A leucine near the C terminus of the target, a TniQ family protein from Burkholderiaceae, lay on a largely nonpolar helical surface, where the starting nanobody met it with both framework and CDR2. Arginines elsewhere in the site faced acidic binder residues. All structures and outcomes here were predicted by a model, and none was measured.

Target: MLLSTPRFPILTLDEAKLTPALGYLFHRKWIDPYESLVSILWKFEKANSLSGRVLAHLMGPDIDPYEGIVPKLGVVDIDRLHGALGLPKTTLREALLAPTERRRFSATFRHCRRCIAHGYHSVVHQVETIYRCPAHHCALESACHSCGYEAPYRVNVQLLETPYRCSQCRESYGGYGWRPSEARPMQAGYRKALARKYVGIALGL

Starting nanobody: EVQLVESGGGLVQAGESLRLSCAASGSISDIDIDGWYRQPPGKQREGVAAISSDDIEAYAESVKGRFAISKANAKNTVYLQMNSLRPEDTAVYYCKVEASGLDYWGQGTQVTVSS

Folding the sequences together gives this model.
């Protein structure tokens, strides 16, 4: 399937009213299970050449794009995201942090180099008790290999406008990330490993 | 106000089976995870089994292969099938529902496995 470019630059439209009817390109099949909101928004940005300010606004009408938010369940406007992205609300809820007594999340952005190279970041990567990627078994990293910067896990312009790269020095976290022309689902075994690990954390595993 | 009610506990012999049920007294929307936990005598509560809205299952290692979690969405009911029961499975069993950032707990049901 050939991917189309947007019919016109976003800057000429009311960005607060983004909908698929405006010709934005996004497919549910691009999203893997428990993919994080930041990863979903990076793909939406890459497919449509959107600014970080536009993307931040999708999380809620009153969000300051430069402060951003920690993407927690109950804080993000899921209805607004559903309307803009066309993704099921269950998928969007799975993309958010849902802390419980047994499930705590890191305040710093953490990632698997190999998942990032595929264009994937997961809420599982943010779980404090998980130190290795369930799919790739590599160590989860928070510091940029080049400059040592540890990004806060806040979805703001700084994070959104550096897809798959360190927001301080722009060095890639792994490979070239994701592009619509190279979209493909994550291997089924990897998807199941990530999902099973997330569910197991509820049990204290 | 929603309440979770467990049923199906009781006294059984080692090697026998029990099926626990957990039913909600009202509607819980946007359920993310259904789970079963247990508290053995004199020990802290521990996770047993969980199932996600996408039917992904997880089990404690001590029960894997013997216990099976399932749900009937039309009835808002989650089940725990417990086979090949052992005396160390003796505990109060609790159901828990995680929905929309809230945790709902049942009151618990006693399971006692005699040797």
């Amino acid at each position: 399937m050939l991917l189309s470019t947007p019919r016109f630059p976003i800057l000429t439209l009311d960005e607060a009213k983004l909908t698929p009817a405006l010709g934005y390109l996004f497919h549910r099949k691009w999203i893997d299970p428990y993919e994080s909101l930041v990863s979903i928004l990076w793909k939406f940005e890459k497919a449509n050449s959107l600014s970080g300010r536009v993307l931040a606004h999708l999380m809620g009408p009153d969000i300051d794009p430069y402060e951003g938010i920690v993407p927690k369940l109950g804080v993000v406007d899921i209805d607004r995201l559903h309307g803009a992205l066309g993704l099921p609300k269950t998928t969007l809820r799975e993309a958010l942090l849902a802390p419980t007594e047994r499930r705590r999340f890191s305040a710093t952005f953490r990632h698997c180099r190999r998942c990032i190279a595929h264009g994937y970041h997961s809420v599982v990567h943010q779980v404090e008790t998980i130190y290795r990627c369930p799919a790739h078994h590599c160590a989860l990293e928070s510091a940029c290999h080049s400059c040592g910067y540890e990004a806060p896990y806040r979805v703001n312009v700084q994070l959104l406008e550096t897809p798959y790269r360190c927001s301080q020095c722009r060095e890639s976290y792994g490979g070239y990330g994701w592009r619509p022309s190279e979209a493909r689902p994550m291997q089924a075994g990897y998807r199941k490993a990530l999902a099973r690990k997330y569910v197991g954390i509820a049990l204290g595993l | 106000e929603v309440q979770l009610v467990e049923s199906g506990g009781g006294l059984v012999q080692a090697g026998e089976s029990l099926r626990l049920s957990c039913a909600a007294s009202g509607s819980i929307s946007d359920i993310d995870i259904d789970g079963w936990y247990r508290q053995p005598p004199g020990k802290q509560r521990e996770g047993v089994a969980a199932i996600s809205s996408d039917d992904i299952e997880a089990y404690a290692e001590s029960v894997k292969g013997r216990f099976a979690i399932s749900k009937a969405n039309a009835k808002n009911t989650v089940y725990l099938q417990m086979n090949s029961l052992r005396p160390e499975d003796t505990a109060v069993y609790y159901c828990k529902v995680e929905a929309s950032g809230l945790d709902y707990w049942g009151q618990g049901t006693q399971v006692t496995v005699s040797s």

Numbering runs sequentially along each chain and follows no antibody scheme. Every mutation was in the binder, and each step was compared with its parent, the best design up to then.

## Step 1: I33F/D103T

Ile33 in CDR1 rested against target Ala202, while Asp103 in CDR3 grazed target Thr100. The pair was predicted to destabilize the complex severely, and no reliable binding mode emerged. A phenyl ring may have been too bulky beside the helix, though neither mutation was tested alone.

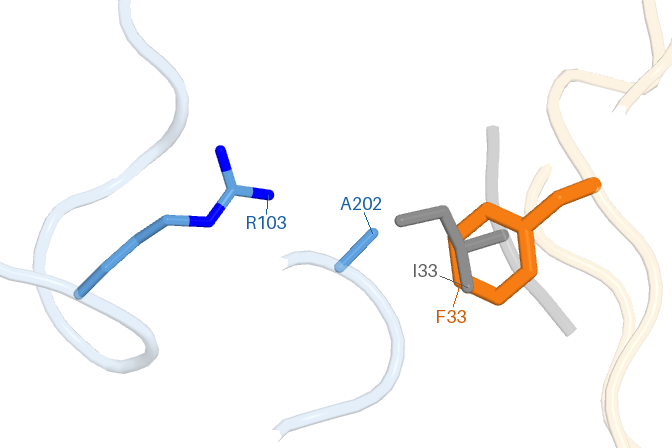
I33F near target Arg103 and Ala202, with the old side chain gray, the new one orange and target residues blue. The close-ups each come from a single predicted structure, whose polar contacts are dashed; the discussion ignores those that don't recur across predictions.

## Step 2: Y59W/S100G

Tyr59 in CDR2 brushed target Leu203 and Leu205, and Ser100 in CDR3 brushed target Leu73. The predicted effect was neutral, so the parent stayed. Both replacements kept those faint contacts, suggesting that neither original side chain contributed much.

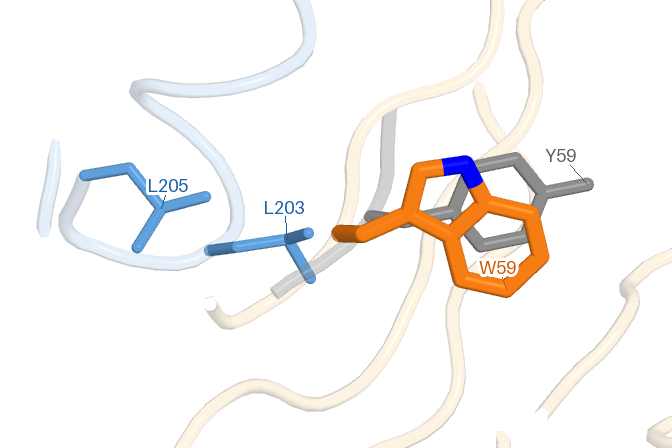
Y59W beside target Leu203 and Leu205.

## Step 3: D54E/G101R

Asp54 in CDR2 sat near the similarly charged target Glu94, and Gly101 in CDR3 skimmed target Leu73. The change was computed to be unfavorable. Neither new side chain found a lasting partner, and the contacts did not explain the loss.

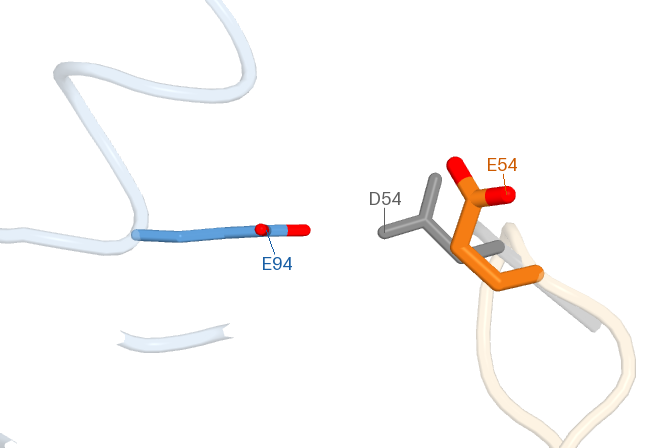
D54E with target Glu94.

## Step 4: A50L/I56L

In CDR2, Ala50 lay against target Leu203, and Ile56 covered target Ala195, Arg196 and Val199. The predicted effect was strongly negative, with no dependable placement of the binder. Both mutations preserved hydrophobicity, so shape was the likelier problem, perhaps a lack of room at binder position 50.

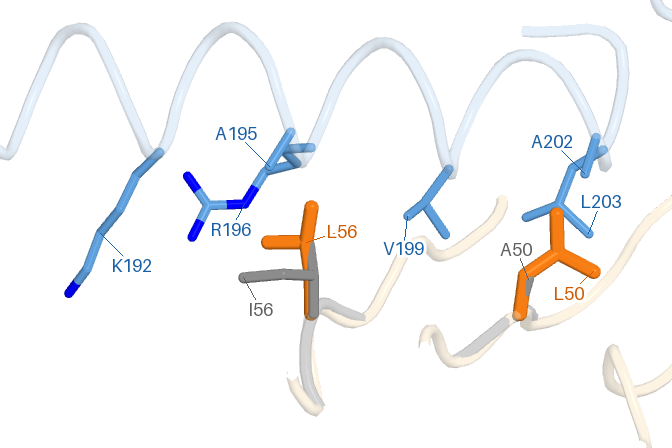
A50L/I56L overlaid on the parent's pose, with target Ala195, Arg196, Val199 and Leu203.

## Step 5: I51P/A58Y

Both CDR2 residues met target Val199, Ile51 marginally and Ala58 closely. This step was computed to be highly unfavorable and left the docking uncertain. Proline could have disrupted the strand's backbone hydrogen bonds, or tyrosine could have crowded the target helix.

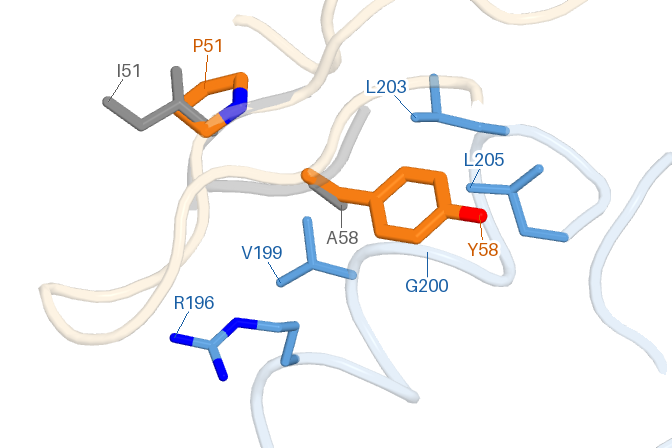
I51P/A58Y overlaid on the parent's pose, with target Arg196, Val199, Gly200 and Leu203.

## Step 6: A50L/Y59H

Ala50 contacted target Leu203, which Tyr59 only brushed. A large destabilization was predicted, and the model could not settle on a complex. Since binder position 59 had tolerated tryptophan, suspicion fell on Leu50, shared with step 4.

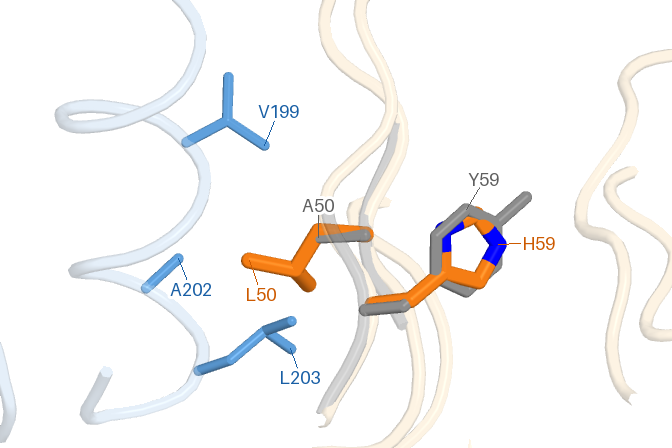
A50L/Y59H overlaid on the parent's pose, with target Val199, Ala202 and Leu203.

## Step 7: A50F/I56S

These mutations replaced the methyl against target Leu203 and the isoleucine across target Ala195, Arg196 and Val199. The predicted effect was sharply negative, without a credible pose. Phenylalanine probably overfilled a tight space, and serine may also have given up useful nonpolar surface.

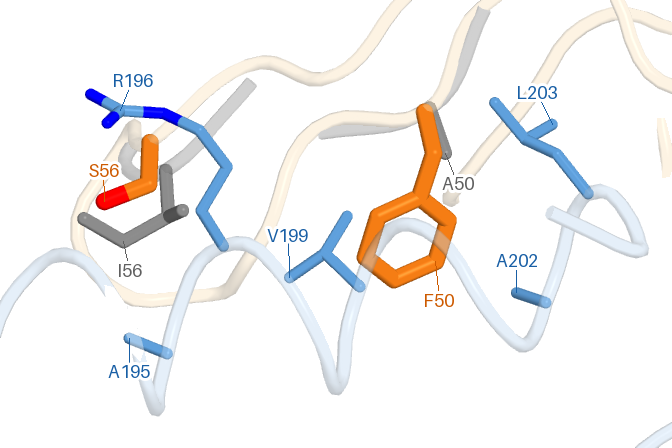
A50F/I56S overlaid on the parent's pose, with target Ala195, Arg196, Val199 and Leu203.

## Step 8: A58W/G101L

Ala58 leaned on target Val199, while Gly101 hardly reached target Leu73. The combination was computed to be very unfavorable, and the binder's position was unresolved. Together with step 5, this suggested that aromatic rings did not fit at binder position 58, although losing the flexible glycine could also have mattered.

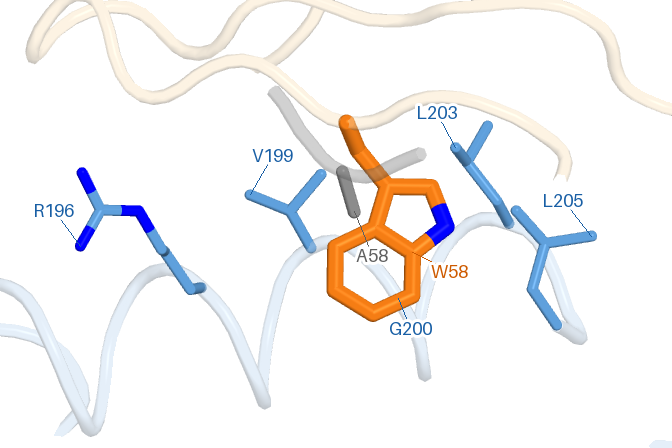
A58W among target Arg196, Val199, Gly200 and Leu203.

## Step 9: D30Y/S52F

Asp30 in CDR1 formed a salt bridge with target Arg93, and Ser52 in CDR2 lightly touched target Tyr34 and Val199. The mutations were predicted to destabilize the complex greatly, leaving no trustworthy arrangement. Either added ring might have caused crowding, and tyrosine could not preserve the ion pair.

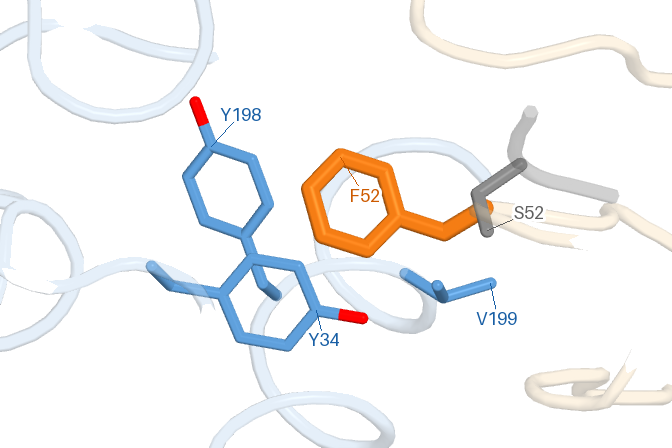
S52F near target Tyr34, Tyr198 and Val199.

## Step 10: D32P/A58T

Asp32 in CDR1 grazed target Leu73 and Arg93, and Ala58 sat on target Val199. Here the predicted effect was negative. Pro32 made no persistent contact, and Thr58 met target Leu203 instead. Binder Ile33 moved from target Ala202 to Tyr198 and Val199, while binder Ile56 lost target Val199. The binder seemed to have slipped along the helix, possibly because proline reshaped CDR1.

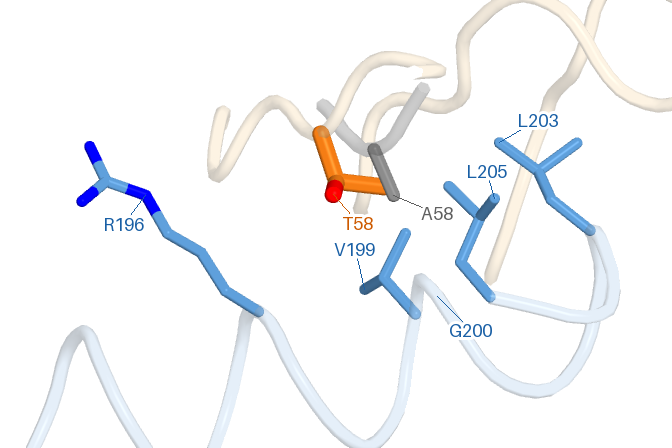
A58T among target Arg196, Val199, Gly200 and Leu203.

## Step 11: D30G/D54G

Asp30 paired with target Arg93, whereas Asp54 faced the negative charge of target Glu94. The double mutation was predicted to stabilize the complex and became the new parent. Each glycine stayed only faintly in touch with its former neighbor. Relief of repulsion, or added backbone freedom, plausibly outweighed the lost salt bridge.

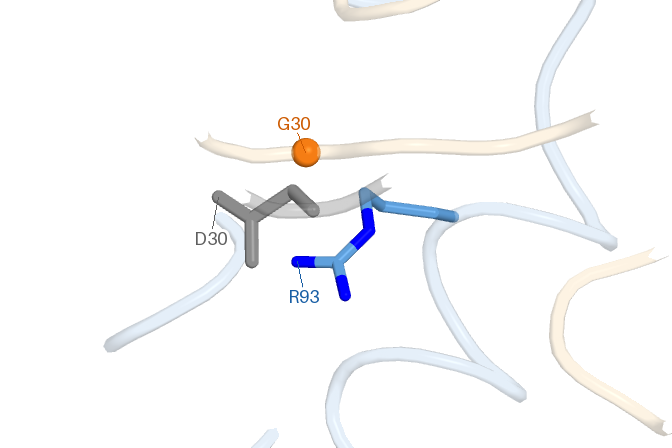
D30G beside target Arg93.

## Step 12: A50E/I56R

Ala50 still adjoined target Leu203, and Ile56 spanned target Ala195, Arg196 and Val199. The computed result was strongly unfavorable, with no convincing docked structure. Glutamate would likely have buried a charge against leucine, while arginine would have brought positive charge toward target Arg196.

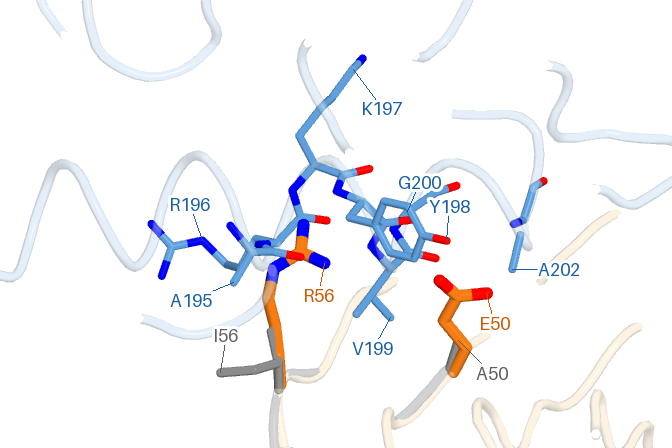
A50E/I56R overlaid on the parent's pose, with target Ala195, Arg196, Val199 and Leu203.

## Step 13: A58V/S100E

Ala58 touched target Val199, and Ser100 just reached target Leu73. The predicted effect was positive, and both mutations were carried forward. Val58 nestled against target Arg196, Val199, Gly200 and Leu203, while Glu100 formed a salt bridge with target Arg93. Binder Asp32 also closed on that arginine, binder Ile33 gained target Tyr198, and binder Arg45 made a backbone hydrogen bond to target Arg102. Fuller packing and the new ion pair could each have helped.

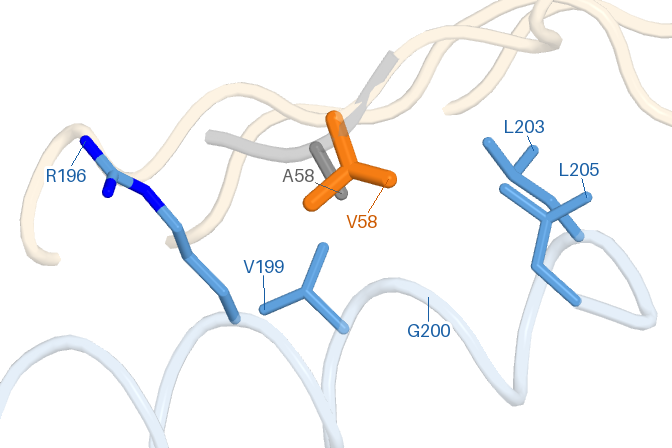
A58V among target Arg196, Val199, Gly200 and Leu203.

## Step 14: I56T/D103V

Ile56 lay over target Ala195, Arg196 and Val199, and Asp103 skimmed target Thr100. This pair was computed to be favorable and gave the next parent. Both new residues kept the old contacts. Binder framework Tyr37 added packing against target Ala202, while binder Arg45 lost its hydrogen bond. The binder may have seated differently, but the contacts offered no clear explanation.

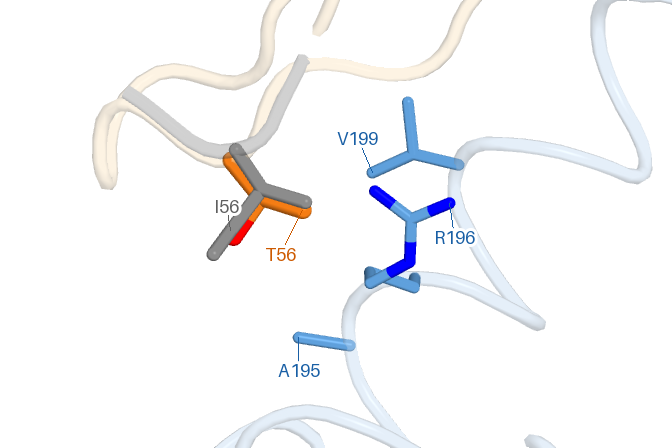
I56T against target Ala195, Arg196 and Val199.

## Step 15: T56V/E98Q

Thr56 contacted target Ala195, Arg196 and Val199, and Glu98 in CDR3 held a salt bridge to target Arg103. The predicted effect was heavily negative. Gln98 had no stable partner, and Val56 lost target Val199. Binder Tyr37 and Val58 lost packing with target Ala202 and Leu203, respectively, and binder Asp32 drifted from target Arg93 toward Glu94, another acid. Because valine resembles threonine in shape, the missing charge seemed the likelier cause.

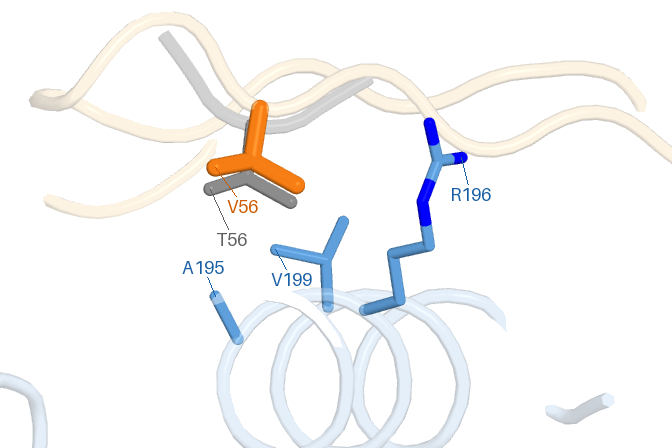
T56V against target Ala195, Arg196 and Val199.

## Step 16: I31M/T56Y

Ile31 in CDR1 grazed target Arg93, and Thr56 rested on target Ala195, Arg196 and Val199. Predicted stability was essentially unchanged, and the parent was kept. Met31 remained peripheral, while Tyr56 reached target Pro33, Lys192 and Ala195, apparently finding room at the patch's edge. That packing may have offset the loss of binder Glu100's salt bridge to target Arg93.

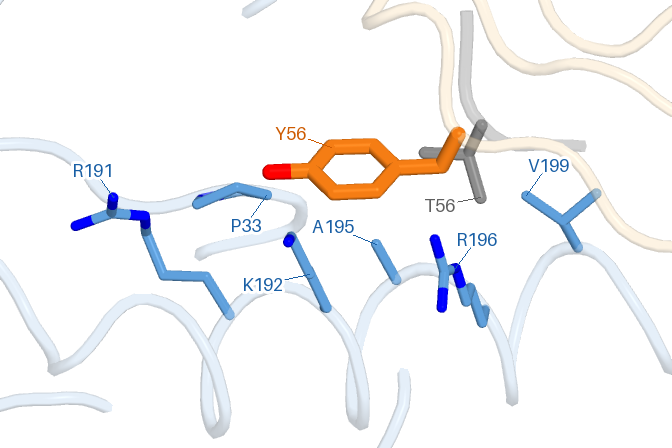
T56Y with target Pro33, Lys192, Ala195, Arg196 and Val199.

## Step 17: G30D/E98D

Gly30 lay at the fringe of target Arg93, and Glu98 paired with target Arg103. The step was predicted to destabilize the complex substantially. Asp98 had no consistent contact, and Asp30 only brushed target Thr90 and Arg93, without its original salt bridge. Binder Asp32 again strayed toward target Glu94, and binder Ile33 and Tyr37 lost packing with target Tyr198 and Ala202, respectively. Aspartate, a methylene shorter than glutamate, probably could not reach target Arg103.

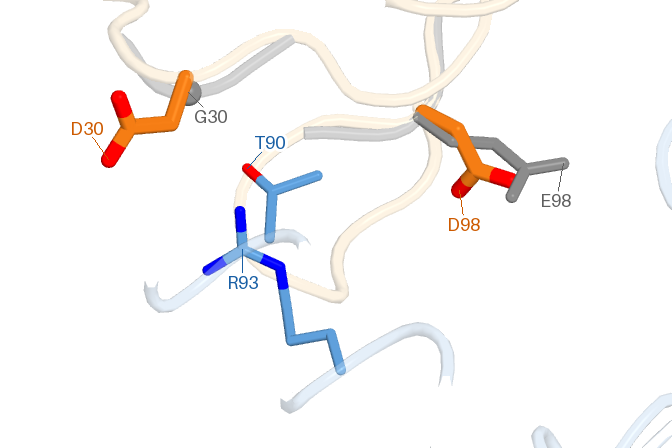
G30D/E98D, with the parent overlaid on the variant's pose and target Thr90 and Arg93 drawn.

## Step 18: A50D/E98S

Ala50 abutted target Leu203, and Glu98 bridged to target Arg103. The change was computed to be severely unfavorable, and no pose could be assigned with confidence. Burying a carboxylate and removing the ion pair were both plausible causes.

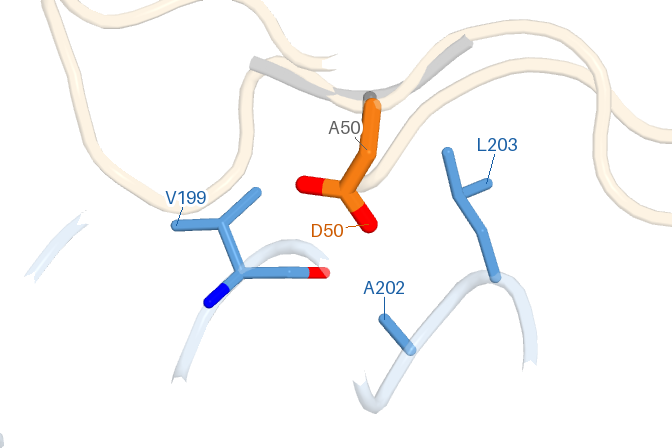
A50D overlaid on the parent's pose, with target Val199, Ala202 and Leu203.

## What the predictions favored

The best design came from step 14 and carried D30G/D54G/I56T/A58V/S100E/D103V. It was predicted to bind far better than the starting nanobody, through a confidently modelled interface.

Final nanobody: EVQLVESGGGLVQAGESLRLSCAASGSISGIDIDGWYRQPPGKQREGVAAISSGDTEVYAESVKGRFAISKANAKNTVYLQMNSLRPEDTAVYYCKVEAEGLVYWGQGTQVTVSS

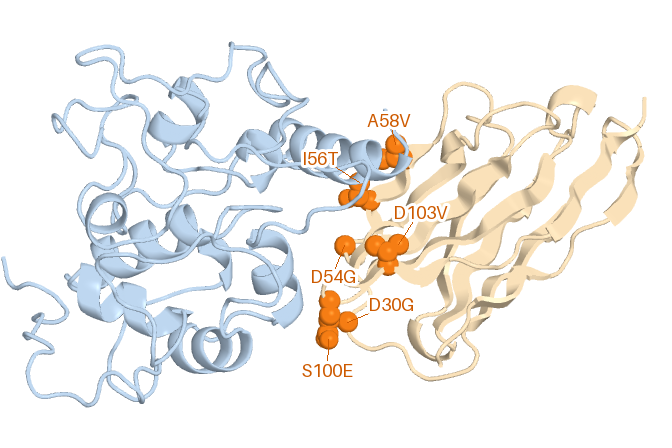
The final complex, with the target pale blue, the binder pale orange and side chains that differ from the start as orange spheres.

Mutations always came in pairs, so individual preferences remained inferences. Against the target helix from Ala195 to Leu203, the predictions favored compact binder side chains: alanine at 50, threonine at 56 and valine at 58. Binder Ile33 and Tyr37 completed that patch, with Tyr37 hydrogen bonding to the backbone of target Ala202. Binder position 56 seemed more forgiving than 50 or 58, having accommodated tyrosine.

Beyond the helix, the predictions favored well-placed acids. Binder Glu98 paired with target Arg103 and appeared to need both its charge and its length, while binder Asp32 and Glu100 formed salt bridges with target Arg93. Glycine suited binder positions 30 and 54. The features to avoid were bulk or charge at binder position 50, aromatic rings at 58, replacement of Glu98, and probably prolines at 32 or 51 and acids facing target Glu94.